# A minibinder for a Microgenomates protein, residue by residue

The target is the large polyvalent protein-associated domain-containing protein from the Microgenomates group, or possibly one domain of it.

Target sequence: MAKGKRKSKFDKARDKAHRFYFNKWRGNEKTTPAFGQKIRVTRSGWNHLINPYHKRTKVEQARRFEVLPLARKLLEEAQTFQEHRKDNFGHYFAFVGYVGGRKIKVVVRSKTFHGQKFFFSVMIVL

Starting binder: RERVDRAAAALKRIARENPGDPRVARAVIATLNVINASIYKSGDIDLLHHFNRRYKEVADLLERLA

All structures and binding outcomes here are computed predictions, and none comes from an experiment.

## Helices 2 and 3 opposite target T80 and F81

Assuming the binder acquires L48A, the complex is predicted to be far less stable. In the parent, meaning the best design so far, L48 on helix 3 rests against target F81, H84 and F113. With alanine, the model finds no reliable way to seat the binder. A methyl group probably cannot fill the space that leucine occupies among these rings, so L48 stays.

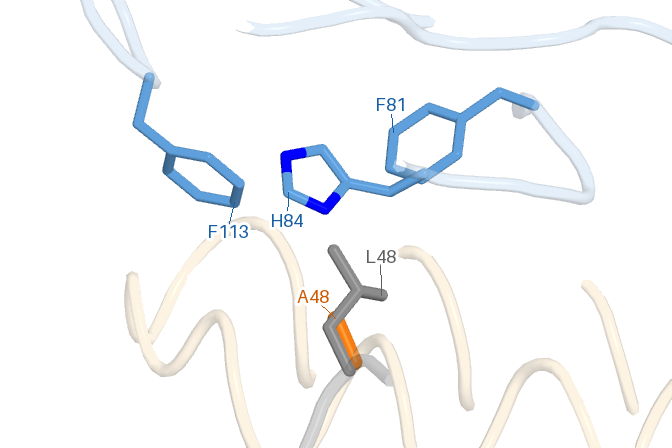
L48A laid onto the parent's pose, with the old side chain in gray, the new one in orange and target F81, H84 and F113 in blue. In every panel, a dashed line is a polar contact in that particular model; the description keeps to bonds found in a majority of the models.

Per the model, N33D probably leaves recognition of the target intact. Asparagine and aspartate have nearly the same shape, and either one touches target T80 from this helix 2 position, which apparently tolerates a negative charge. Elsewhere, binder N52 loses its hydrogen bond to the backbone of target H84 at no evident cost. With nothing gained, the parent is kept.

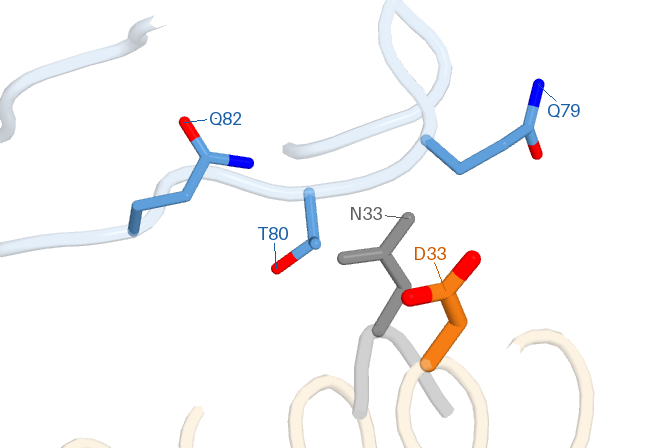
N33D beside target Q79, T80 and Q82.

The predicted effect of Y40K on affinity is severely detrimental. Binder Y40, on helix 2, nestles among target F35, F81, F93, F113 and H114. It also hydrogen bonds to target K117 and, through its own backbone, to H114. The lysine mutant has no convincing bound arrangement. A flexible, charged chain is presumably a poor substitute for a broad ring in such aromatic surroundings, and the tyrosine is retained.

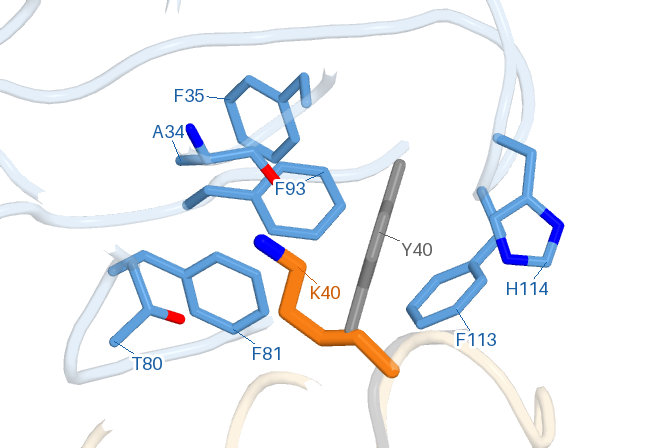
Y40K laid onto the parent's pose, among target A34, F35, T80, F81, F93, F113 and H114.

## Polar contacts and the loop between helices 2 and 3

With E63M, predicted binding holds steady versus the parent. E63, near the end of binder helix 3, forms a salt bridge with target K103, whereas methionine makes no lasting contact with the target. The bond from binder N52 to the target H84 backbone also disappears. The salt bridge seems to add little, as is common when water competes for both charges. The change is not adopted.

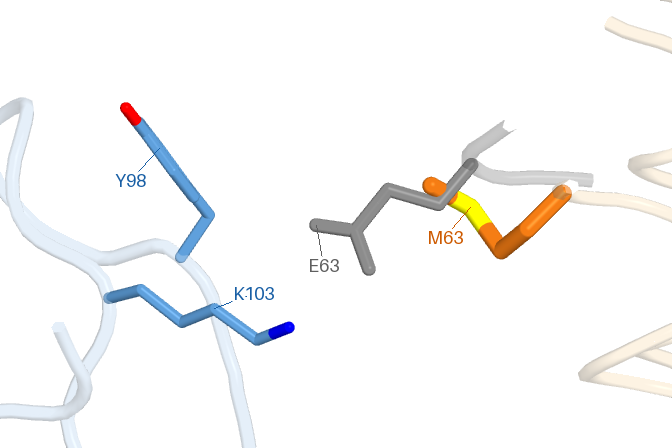
E63M with target Y98 and K103.

When N52D is introduced into the parent, modelled binding is greatly weakened. N52 on helix 3 hydrogen bonds to the backbone of target H84, and with aspartate the binder can no longer be placed with any certainty. Losing that bond is unlikely to be the whole explanation, since N33D and E63M lose it harmlessly. More plausibly, a carboxylate is costly to strip of water and press against this target strand. The parent stands.

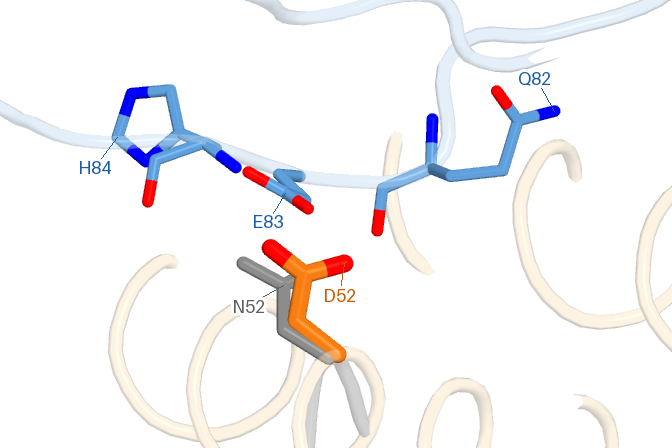
N52D laid onto the parent's pose, next to target Q82, E83 and H84.

G43T is expected to make a much looser binder than the parent. G43 lies in the loop joining helices 2 and 3 and only grazes target F113 and H114, yet the threonine mutant has no trustworthy docked position. Such faint contacts do not explain the loss. The turn may need backbone angles that favor glycine, or it may lack room for a branched side chain. Glycine is kept.

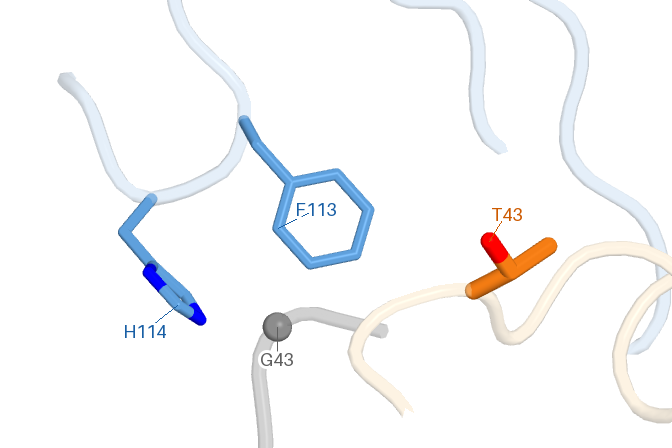
G43T laid onto the parent's pose, near target F113 and H114.

If the binder acquires N36S, the modelled complex is about as stable as before. N36 on helix 2 lies against target T80 and hydrogen bonds to it, and serine manages both with its shorter side chain. Binder N52 again lets go of the target H84 backbone. A small polar group appears sufficient at position 36, but serine offers no advantage and is not carried forward.

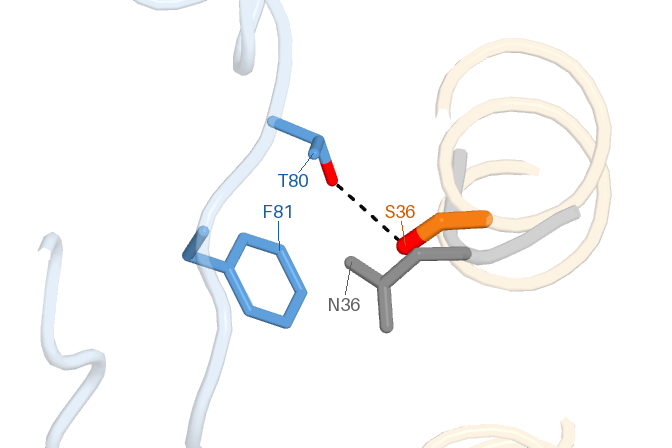
N36S beside target T80 and F81.

Per the model, E63I probably makes little difference to recognition. The salt bridge to target K103 goes, isoleucine finds no stable partner on the target, and binder N52 loses its bond to target H84 once more. Two differently shaped hydrophobic residues now give the same result, suggesting that this end of helix 3 contributes little to binding. E63 remains.

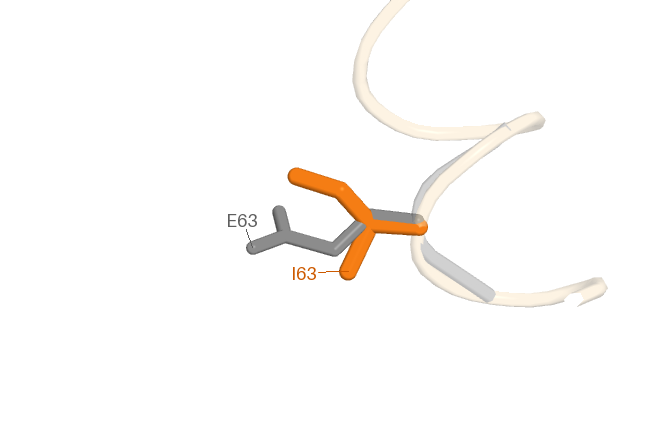
E63I with the parent laid onto the mutant's pose and no target residue close enough to draw.

## Side chains around target F81 and Q82

The predicted effect of N52L on affinity is strongly beneficial. In place of asparagine's hydrogen bond to the target H84 backbone, leucine lies across target F81, Q82 and E83. Binder Y40 also gains a hydrogen bond to the backbone of target F113. The likely lesson is that this site rewards nonpolar packing more than a dispensable polar bond: even glutamine and glutamate offer aliphatic stems to lean on. That reading also fits the poor result with aspartate, whose charge would sit near E83. The N52L mutant becomes the parent.

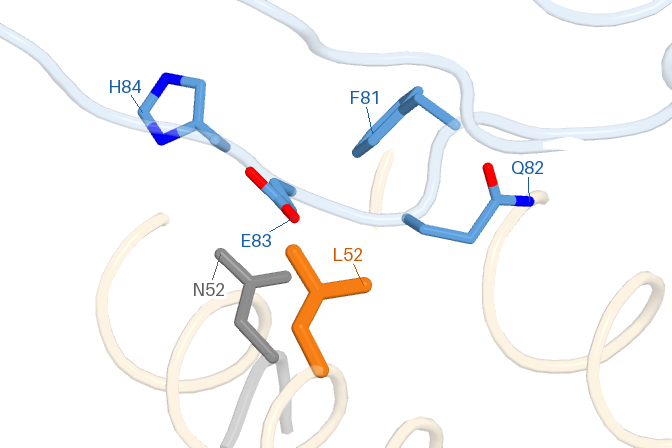
N52L with target F81, Q82, E83 and H84.

With Y55R, computed binding stays level with the new parent. Y55 on helix 3 leans on target T80 and Q82, while arginine instead makes a hydrogen bond to T80. The polar contact may roughly repay the lost ring packing, which is reasonable beside two polar target residues. The exchange brings no gain, so tyrosine stays.

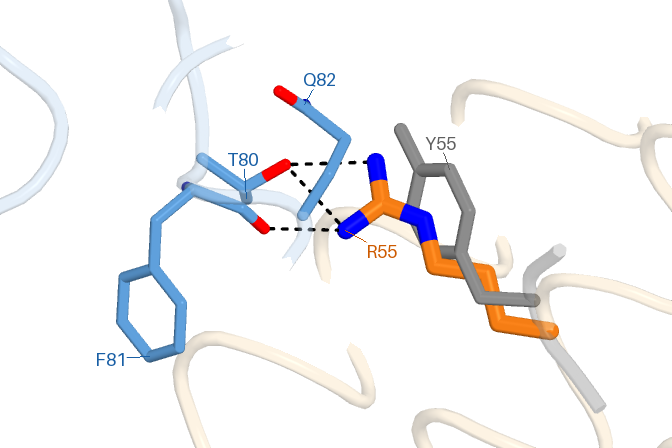
Y55R beside target T80, F81 and Q82.

When Y40S is introduced into the parent, predicted binding is drastically weakened. The tyrosine contacts target F35, F81, F93, F113 and H114, with hydrogen bonds to K117, H114 and now the F113 backbone. With serine, the model cannot settle on a bound structure. Serine keeps a hydroxyl but has neither the reach nor the surface of the ring, and probably leaves the aromatic pocket empty. It is discarded.

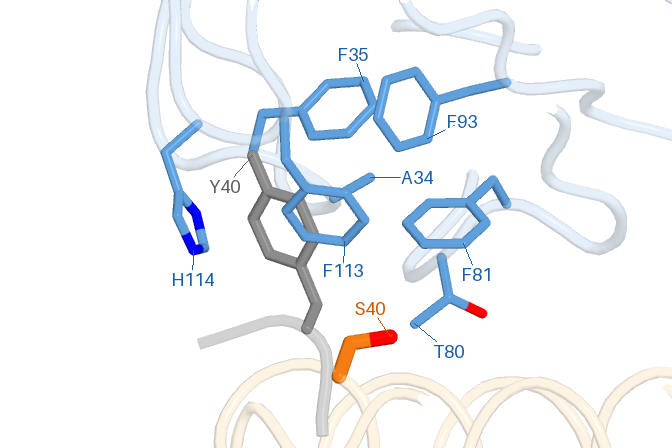
Y40S among target A34, F35, T80, F81, F93, F113 and H114.

Y40H likely makes a far looser binder than the parent, according to the model. Histidine still touches target F35, F81 and F113, but it loses the packing with F93 and H114 and all of tyrosine's hydrogen bonds to the target. Aromatic character alone is apparently not enough. Taken with lysine and serine, this suggests that the pocket needs a large, mostly nonpolar ring, perhaps with the hydroxyl at its tip as well. Y40 is retained.

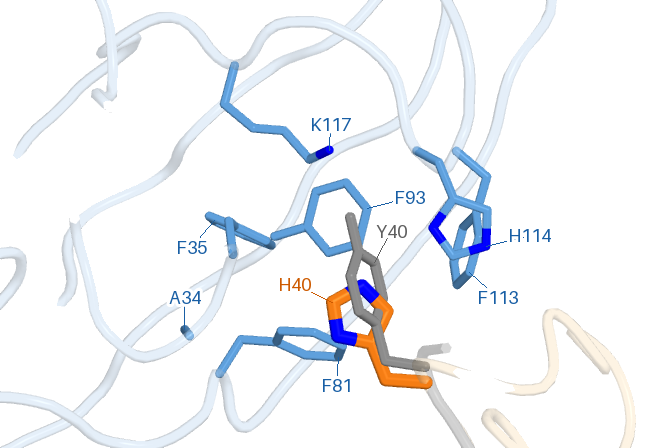
Y40H among target A34, F35, F81, F93, F113, H114 and K117.

## The target's Q79 loop and the binder's N terminus

Assuming the binder acquires A37N, the complex is predicted to be more stable. A37 on helix 2 has no persistent contact with the target. Asparagine reaches far enough to hydrogen bond with both the backbone of target Q79 and with T80. An amide can donate and accept hydrogen bonds, which probably suits the available polar groups of this loop. A37N joins N52L in the parent.

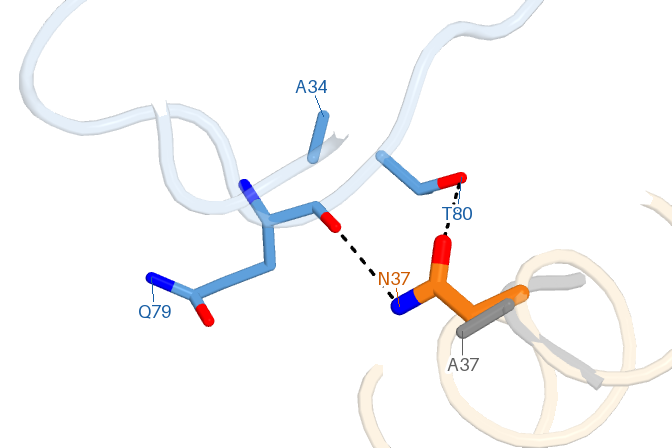
A37N with target A34, Q79 and T80.

Per the model, R1M probably enhances recognition of the target. Neither arginine nor methionine at the binder's N terminus makes a sustained contact with the target, so the interface does not explain the gain. An indirect effect of removing a positive charge is possible, but that is conjecture. The change is kept, making the parent R1M/A37N/N52L.

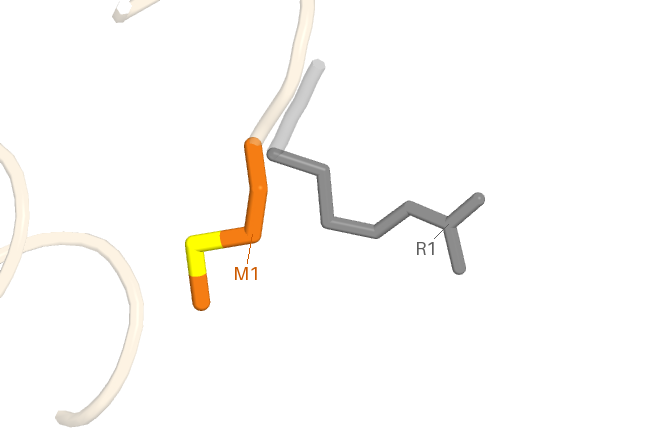
R1M, with no target residue near enough to be drawn.

## Helix 3 along the target's Q82 to H84 strand

The expected effect of L52F on affinity is strongly detrimental. Phenylalanine keeps leucine's contacts with target F81, Q82 and E83 and adds H84. Binder I45 also comes against target H84, while binder Y55 loses its hold on target Q82. These shifts suggest that the bulky, rigid ring changes how helix 3 sits on the strand, so that touching more residues gives a poorer fit. The site seems to want a nonpolar side chain of moderate size, and leucine stays.

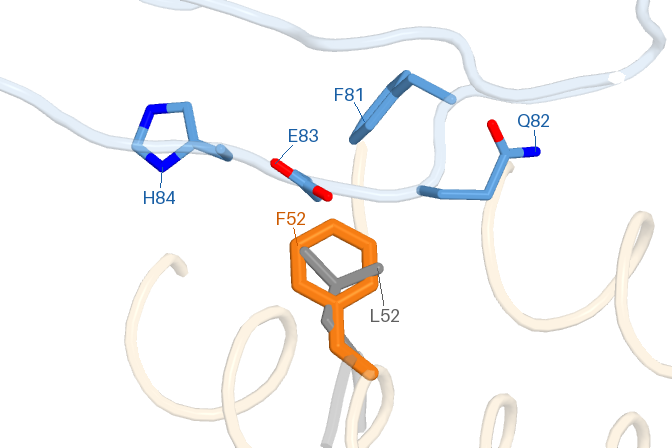
L52F against target F81, Q82, E83 and H84.

With I45T, predicted binding deteriorates versus the parent. I45, at the start of helix 3, sits against target F113, whereas threonine only brushes F113 and H84. Both side chains are beta-branched, but threonine is shorter and more polar, so it probably covers the phenyl ring less well. Isoleucine is retained.

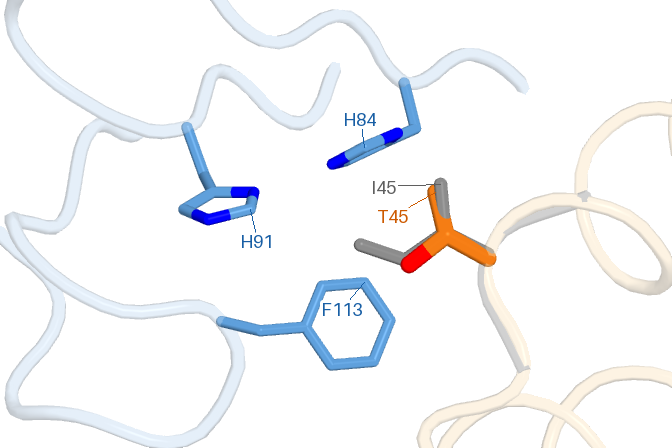
I45T near target H84, H91 and F113.

When Y55W is introduced into the parent, modelled binding is weakened. Tryptophan lies against target T80 and Q82 just as tyrosine does, so the contacts offer no clear reason. Since flexible arginine is tolerated here, the wider, rigid indole may simply be harder to accommodate. The parent keeps Y55.

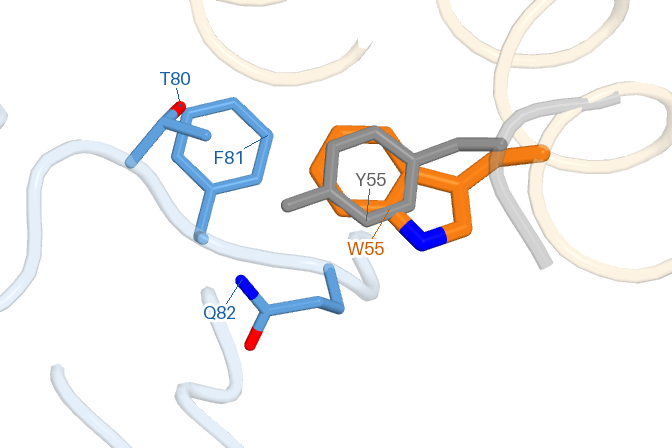
Y55W beside target T80, F81 and Q82.

H49K is predicted to make a much looser binder than the parent. H49 on helix 3 presses against target H84 and hydrogen bonds to both its side chain and its backbone. With lysine, no dependable complex emerges. A compact imidazole offers a flat face and can both donate and accept hydrogen bonds, a combination that lysine's mobile, charged amine probably cannot replace. Histidine stays.

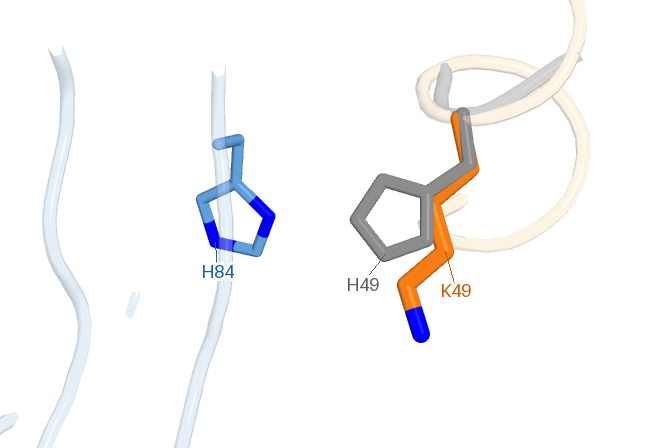
H49K laid onto the parent's pose, next to target H84.

## The interface as a whole

The best design of the run is R1M/A37N/N52L, which is predicted to bind far better than the starting binder and has a confidently modelled interface.

Final binder: MERVDRAAAALKRIARENPGDPRVARAVIATLNVINNSIYKSGDIDLLHHFLRRYKEVADLLERLA

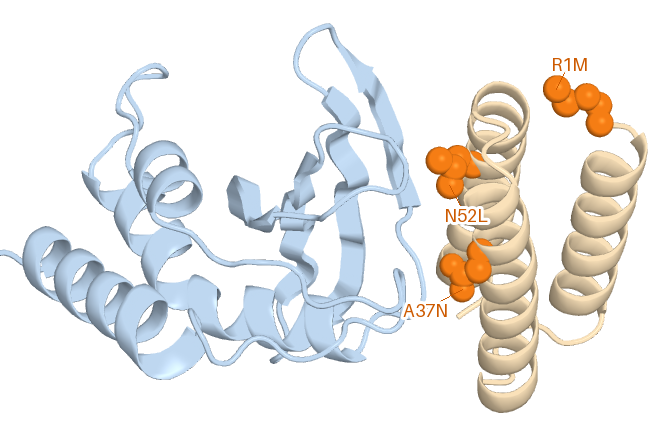
The whole final complex, with the target in pale blue, the binder in pale orange and the side chains changed by R1M/A37N/N52L as orange spheres.

The predictions favor a binder that covers the target's aromatic patch around F81 and F113 with well-fitted hydrophobic side chains. That means tyrosine at binder position 40, supported by leucine at 48 and isoleucine at 45. Along the target's Q82 to H84 strand, they favor leucine at binder position 52 and histidine at 49, and in the loop between the helices, glycine at 43.

Toward target Q79 and T80, the preference is for small hydrogen-bonding side chains: asparagine at binder position 37, and asparagine or serine at 36. Position 33 accepts asparagine or aspartate, 55 accepts tyrosine or arginine, and the salt bridge from 63 appears dispensable. Methionine is favored at position 1 for reasons the contacts do not reveal.

The predictions argue against shrinking the hydrophobic side chains at binder positions 40, 45 and 48 or making them more polar. They also disfavor aspartate at 52, lysine at 49 and threonine at 43. Extra bulk is no remedy, since phenylalanine at 52 and tryptophan at 55 both reach the target and still weaken predicted binding.